# Shaping a minibinder against a bacterial DUF2185 protein

The target was a bacterial protein containing a DUF2185 domain, and the sequence used may represent just one domain of it. Its binding site consisted mostly of strands and loops, mixing nonpolar side chains, charged groups and exposed backbone.

Target sequence: MKQPNSDWFSPLDPAVITTEAVAQRRQPVTRIVHEDGHGGWQFYDDIEPLRGPVVLPKPDMLALDPSLALVTDLPVGWEATRETVSDPWVRSELP

Starting 64-residue binder: GPRPRIRVLRRDPIQYVMEGDDLIGILYITVEDDLGRYWKAKAVWKNGVYQKSTIERLDKYIPQ

The two are predicted to dock like this:
């Protein structure tokens, strides 16, 4: 089974996508998606309706939620979820 | 509930332009959300320092 290397630290891919709610610290990150191709890294809350994407540099995303350092090795094609900030991340392959 | 809440349709390479003495970096990303709405995000750096992300709703998406 092929798994691409994690690219969190690649200088060629400096930015991630998140929600306004996460970027403005109104809601925690509860879902992380690491897609191949254009999708890249995506960070979602599970509460607020989406109102368009917010693009942030990777270091700014880590500054918003330092617990994300635990999942920067998430392989391409995988997601990580948690119900609350105090729950552990659960990893699964994307459909 | 919605599956992935966005689908990324296009991620342009970062463009660099000079504005006076400042080097401006611009990244455009185009997405479709889970309600079929299209958005174009613009992220801006000035001299390597991230400034902001803004979004524009698109009436339609024409692949390039």
């Amino acid at each position: 089974m092929k798994q691409p290397n994690s690219d969190w630290f690649s200088p060629l891919d400096p930015a991630v996508i998140t929600t306004e709610a996460v970027a403005q610290r109104r809601q925690p990150v509860t879902r992380i998606v690491h897609e191949d191709g254009h999708g890249g890294w995506q960070f979602y809350d599970d509460i607020e309706p989406l109102r368009g994407p917010v693009v942030l540099p990777k270091p700014d995303m880590l500054a918003l939620d330092p617990s994300l350092a635990l999942v920067t090795d998430l392989p391409v094609g995988w997601e990580a979820t948690r119900e609350t900030v105090s729950d552990p991340w659960v990893r699964s392959e994307l459909p | 509930g919605p599956r992935p809440r966005i689908r990324v349709l296009r991620r342009d390479p970062i463009q660099y332009v000079m504005e006076g003495d400042d080097l401006i970096g611009i990244l455009y990303i185009t997405v479709e959300d889970d309600l079929g709405r299209y958005w174009k995000a613009k992220a801006v750096w000035k001299n390597g320092v991230y400034q902001k992300s803004t979004i524009e709703r698109l009436d339609k998406y024409i692949p390039q």

All structures and binding outcomes here are computational predictions, plausible estimates rather than measured results. Each trial placed mutations in the incumbent, the best binder up to that point, and they were kept only if predicted binding improved.

## Trial 1: R5Y and Y50R

Binder R5, in a loop, lay against target Y44. Y50, on the fifth strand, hydrogen-bonded to the backbone of target V55 and rested on L56 and P57.

This pair was likely a major setback and was discarded. The model found no reliable binding arrangement. Arginine may suit the nonpolar patch poorly, although R5Y could also have been responsible.

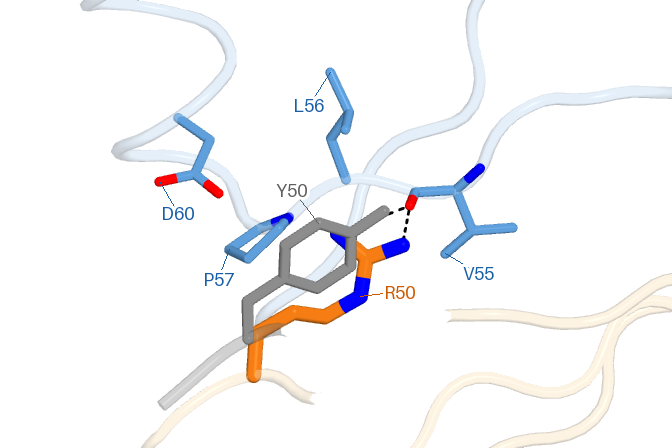
Y50R near target V55, L56 and P57, with the old side chain gray, the new one orange and target residues blue. Each close-up shows one of several predicted models, with close polar atoms joined by dashes; the text follows the consensus of the predictions, so the two can differ.

## Trial 2: L9R, R10A and Y50L

L9 and R10, on the binder's first strand, only grazed target H38, while Y50 covered target L56 and P57.

With these mutations, the binder was predicted to grip far worse. No dependable complex emerged. Leucine lacks tyrosine's flat ring, a plausible liability that could not be separated from the other changes.

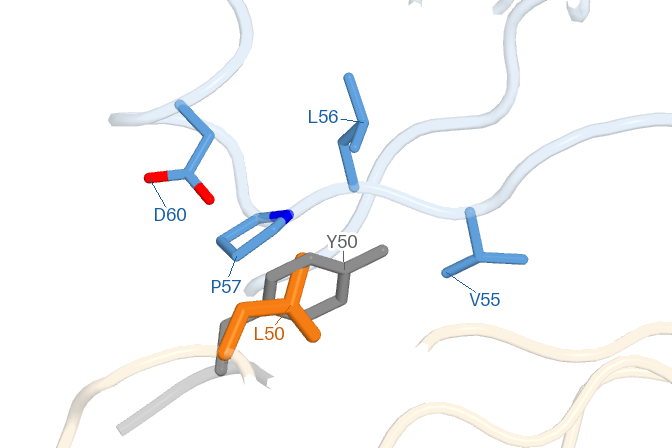
Y50L beside target V55, L56 and P57.

## Trial 3: P4F, R10L and W39D

Binder loop residue P4 brushed target R31, and R10 brushed target H38. W39, on the fourth strand, lay across target R51, G52 and P53.

According to the prediction, the mutations made the binder much worse at holding the target. Its placement became uncertain, perhaps because a small, charged aspartate could not replace tryptophan's broad surface.

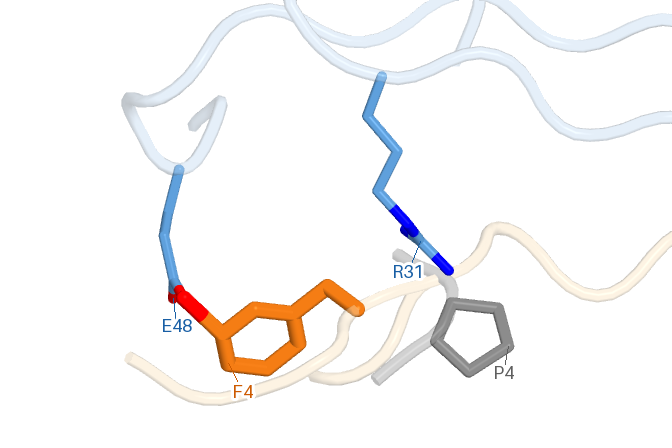
P4F near target R31 and E48.

## Trial 4: V8P, R10F and Y50L

Binder V8, on the first strand, nestled against target H38 and G39. R10 skimmed that histidine, and Y50 met target V55 through P57.

Against the target, this variant was predicted to perform far worse than the incumbent. It had no trustworthy pose. Proline, lacking a backbone NH, may have disrupted the strand, but Y50L was again a suspect.

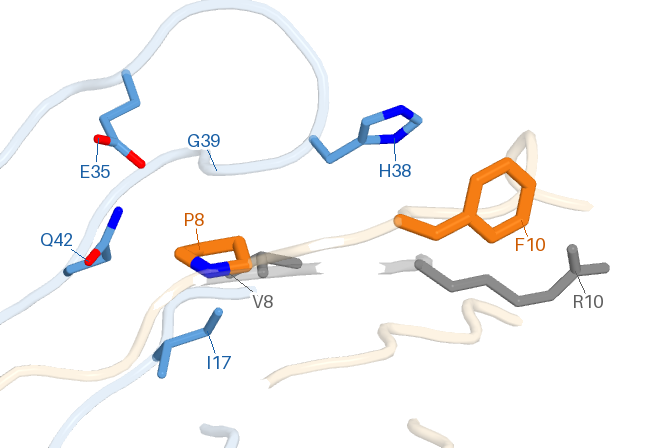
V8P and R10F near target H38 and G39.

## Trial 5: V8T and D33E

Binder V8 contacted target H38 and G39, while D33, on the third strand, lightly touched target L50.

The predicted binding verdict was strongly unfavorable, and the model could not place the binder reliably. Threonine resembles valine in shape, so its hydroxyl may have been unwelcome, or the longer glutamate may have fitted badly.

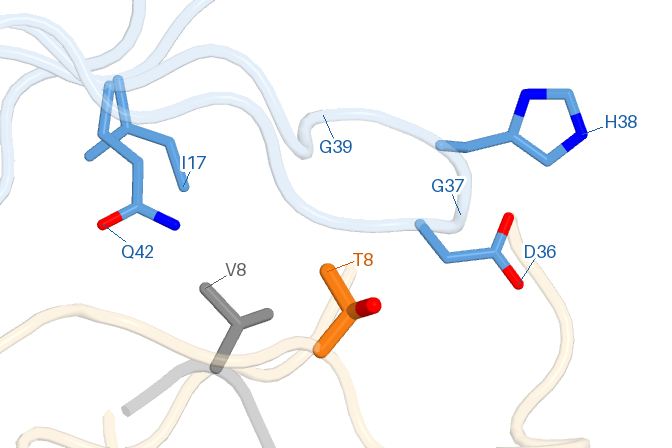
V8T near target I17, H38 and G39.

## Trial 6: P4W and S53L

Binder P4 made glancing contact with target R31. S53, on the fifth strand, touched target V55 and hydrogen-bonded to its backbone.

The pair was likely a setback and was not kept. W4 reached target T19, Y44 and L50 and made a backbone hydrogen bond to R31. L53 lay against target V54 and V55 without serine's hydrogen bond, and binder Y50 lost target L56. These losses may have outweighed the added packing.

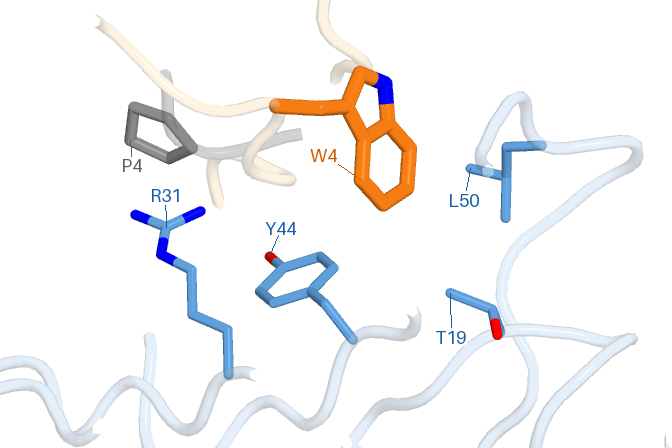
P4W among target T19, R31, Y44 and L50.

## Trial 7: R5T, A43W and Y50W

Binder R5 touched target Y44. A43, on the fourth strand, sat against target V55, and Y50 rested on target L56 and P57.

With these mutations, the binder was expected to grip far worse. No credible arrangement was found, possibly because two tryptophans crowded the same stretch of target.

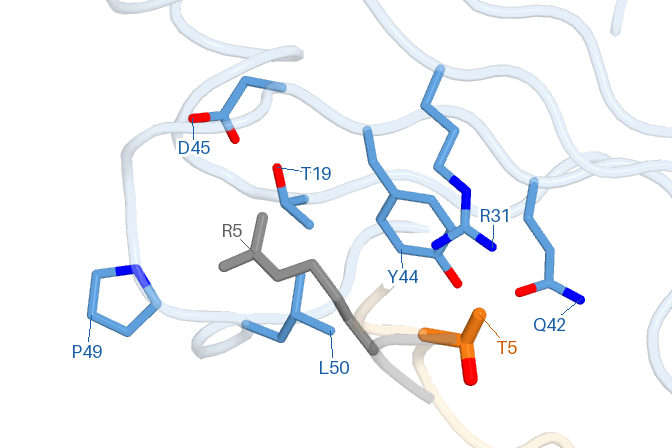
R5T near target R31, Q42 and Y44.

## Trial 8: R3E, A41L and Y50F

Binder loop residue R3 grazed target R31, and A41, on the fourth strand, grazed target P53 and V55. Y50 hydrogen-bonded to the target V55 backbone.

According to the prediction, the binder became no better or worse at holding the target, so the starting design remained the incumbent. E3 engaged target R31, and L41 met target I17, P53 and V55. F50 kept target P57 without the hydrogen bond, suggesting that the hydroxyl was dispensable.

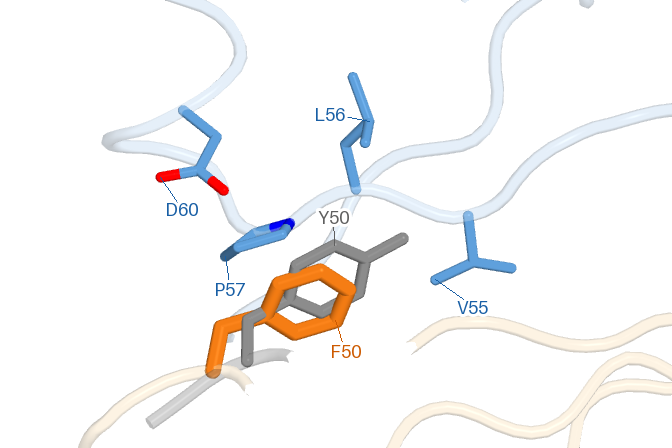
Y50F beside target V55, L56 and P57.

## Trial 9: R11E, D33L and Y50L

R11, on the binder's first strand, formed a salt bridge with target D13, hydrogen-bonded to the A15 backbone and touched H38. Binder D33 skimmed target L50, and Y50 covered target L56 and P57.

This variant was predicted to perform far below the incumbent and gave no reliable complex. Glutamate would probably repel target D13, although the recurring Y50L clouded that explanation.

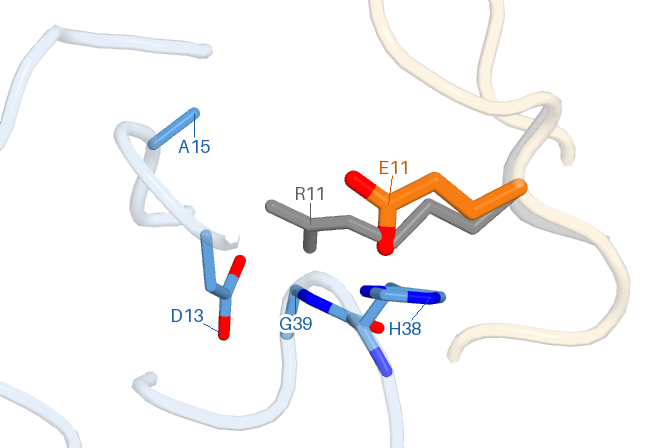
R11E near target D13, A15 and H38.

## Trial 10: I6W, Y50F and I55A

Binder loop residue I6 touched target Y44 and L50. On the fifth strand, Y50 met target V55 through P57, and I55 lay on target G52 and P53.

The predicted verdict was strongly favorable, and this variant became the incumbent. W6 spread across target I17, T18, T19, Y44, P49, G52 and P53, with a backbone hydrogen bond to Y44. F50 retained target L56 and P57, while A55 touched only target G52. The large indole plausibly filled a hollow that isoleucine could not, though no mutation was tested alone.

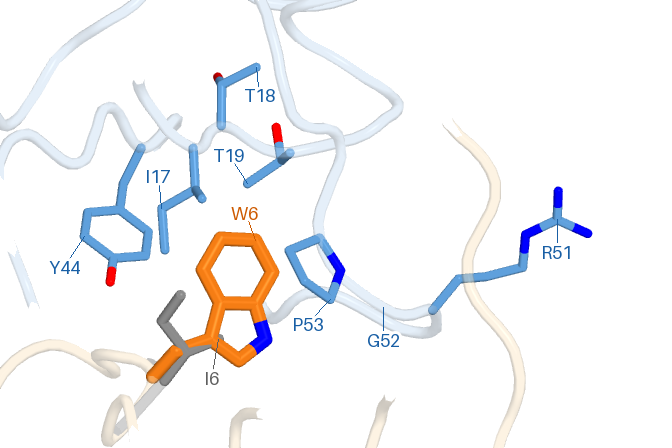
I6W among target I17, T19, Y44 and P53.

## Trial 11: W6F, I14P and W45F

Binder W6 occupied the hollow around target I17 and Y44. Loop residue I14 touched target P14, and W45, on the fourth strand, brushed target A15 and P57.

These mutations were likely a wash and were left behind. F6 kept target I17, Y44 and P53, the new proline lost steady contact, and F45 settled on target P57. A smaller ring apparently sufficed at position 6 in this combination.

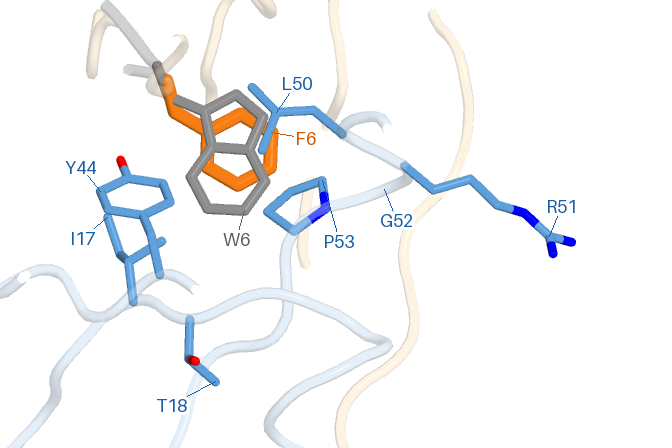
W6F among target I17, Y44, L50 and P53.

## Trial 12: I29Q and T30V

On the binder's third strand, I29 only skimmed target I17 and V55, and T30 had no stable target contact.

With this pair, the binder was predicted to grip better, and it became the incumbent. Contacts at both positions were unchanged, but binder W6 exchanged target P49 for L50 and hydrogen-bonded to the R51 backbone. The benefit may have been indirect, since valine favors strands.

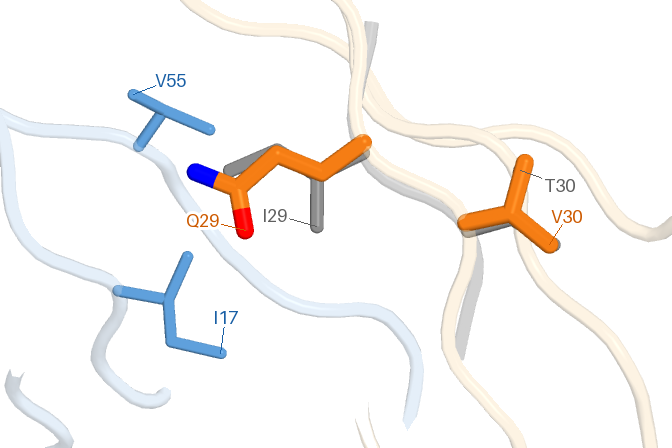
I29Q and T30V near target I17 and V55.

## Trial 13: R10Q, Q29I and L35Q

Binder R10 and loop residue L35 had no steady target contacts, while Q29 grazed target I17 and V55.

According to the prediction, these mutations made the binder better at holding the target, and all were carried forward. Q10 brushed target H38, I29 remained peripheral, and Q35 touched no target residue steadily. The contacts did not explain the gain, but the reversion suggested that Q29 had been unnecessary.

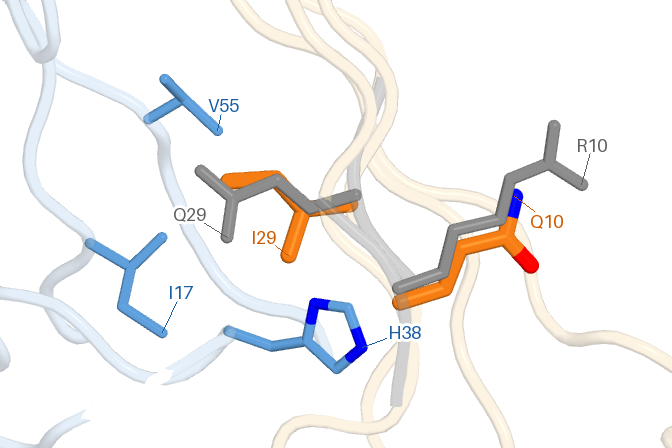
Q29I and R10Q near target I17, H38 and V55.

## Trial 14: R3Q, L27V and D34Y

Binder R3 touched target R31 and T81, making a backbone hydrogen bond to R31 despite their like charges. L27, on the third strand, skimmed target A15 and V55, and loop residue D34 met target L50.

This variant was predicted to perform worse than the incumbent. Q3 kept only packing against target R31, V27 lost contact, and Y34 met target E48 instead. Binder W6 lost target L50 and its bond to R51. These losses perhaps outweighed any relief of charge repulsion.

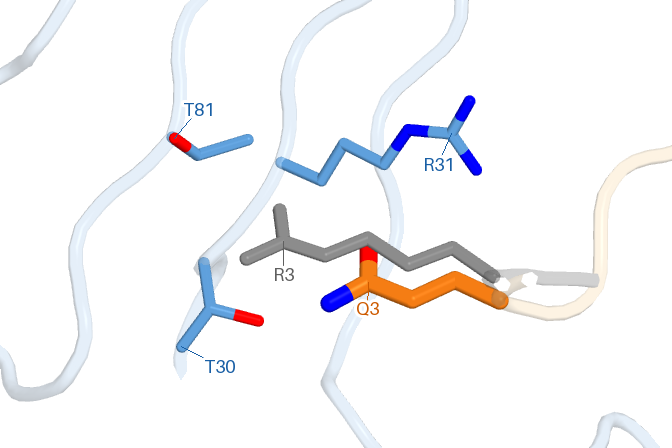
R3Q near target T30, R31 and T81.

## Trial 15: W6Y, D33Q and A41I

Binder W6 filled its hollow, D33 rested on target L50, and A41 lightly touched target P53 and V55.

The predicted verdict was strongly unfavorable. Y6 packed only against target Y44 and P53, Q33 hydrogen-bonded to the target P49 backbone, and I41 pressed on target P53 and V55. Binder D34 and R37 lost their contacts with target L50. Since phenylalanine had been tolerated, tyrosine's hydroxyl or the accompanying mutations seemed likelier causes than ring size.

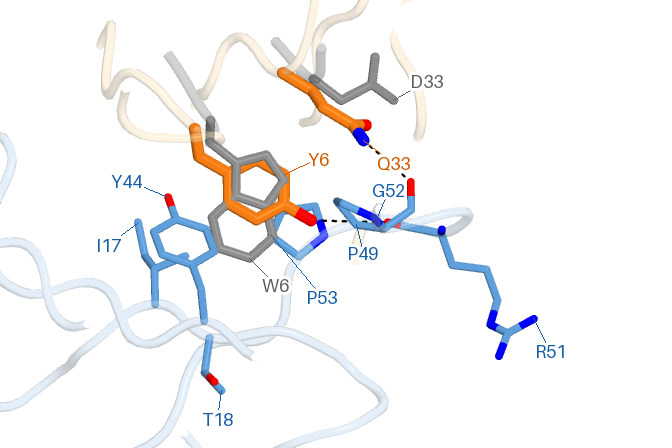
W6Y and D33Q near target Y44, P49 and P53.

## Trial 16: I29A, R37K and F50I

Binder I29 grazed target I17 and V55. R37, on the fourth strand, hydrogen-bonded to the target L50 backbone, and F50 covered target L56 and P57.

The combination was likely a major setback. A29 grazed only target I17, K37 lost steady contact, and binder S53 stopped packing against target V55. I50 retained both of its target partners, so the lost arginine hydrogen bond may have mattered as much as the missing ring.

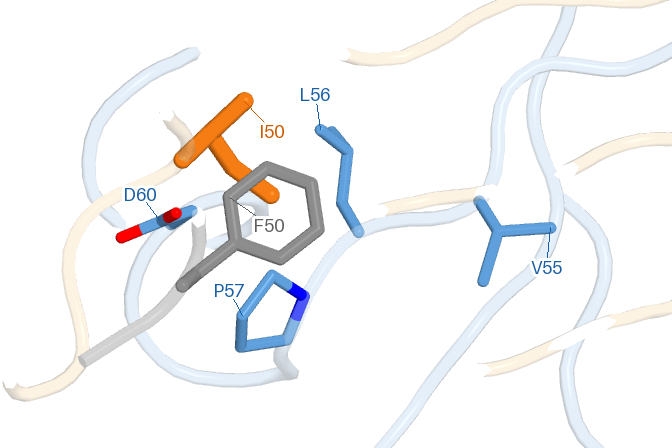
F50I beside target V55, L56 and P57.

## What this target wants from a binder

The best design came from trial 13 and carried I6W, R10Q, T30V, L35Q, Y50F and I55A. It was predicted to bind far better than the starting design, with a confidently modelled interface.

Final sequence: GPRPRWRVLQRDPIQYVMEGDDLIGILYIVVEDDQGRYWKAKAVWKNGVFQKSTAERLDKYIPQ

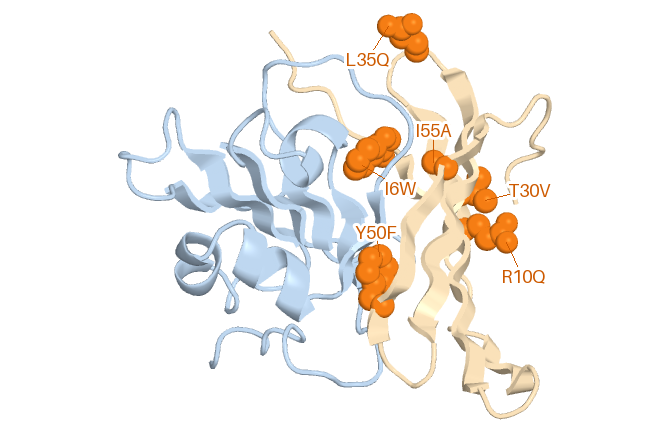
The final complex, with the target pale blue, the binder pale orange and side chains differing from the start as orange spheres.

The predictions favored tryptophan, or possibly phenylalanine, at binder position 6, against target I17, Y44 and P53. They also favored phenylalanine or tyrosine at position 50, over target L56 and P57. The best design kept nonpolar V8 against target H38 and G39, W39 across target R51 through P53, and small A43 against target V55.

Polar contacts completed the modelled interface. Binder R5 and R11 paired with target E35 and D13, respectively, while binder R37 and S53 hydrogen-bonded to the backbone of target L50 and V55.

The predictions argued against nonaromatic residues at binder position 50, tyrosine at 6, proline or threonine at 8, acidic residues at 11 or 39, and giving up the hydrogen bonds at 37 and 53. Because every trial combined mutations, each of these preferences remains an inference.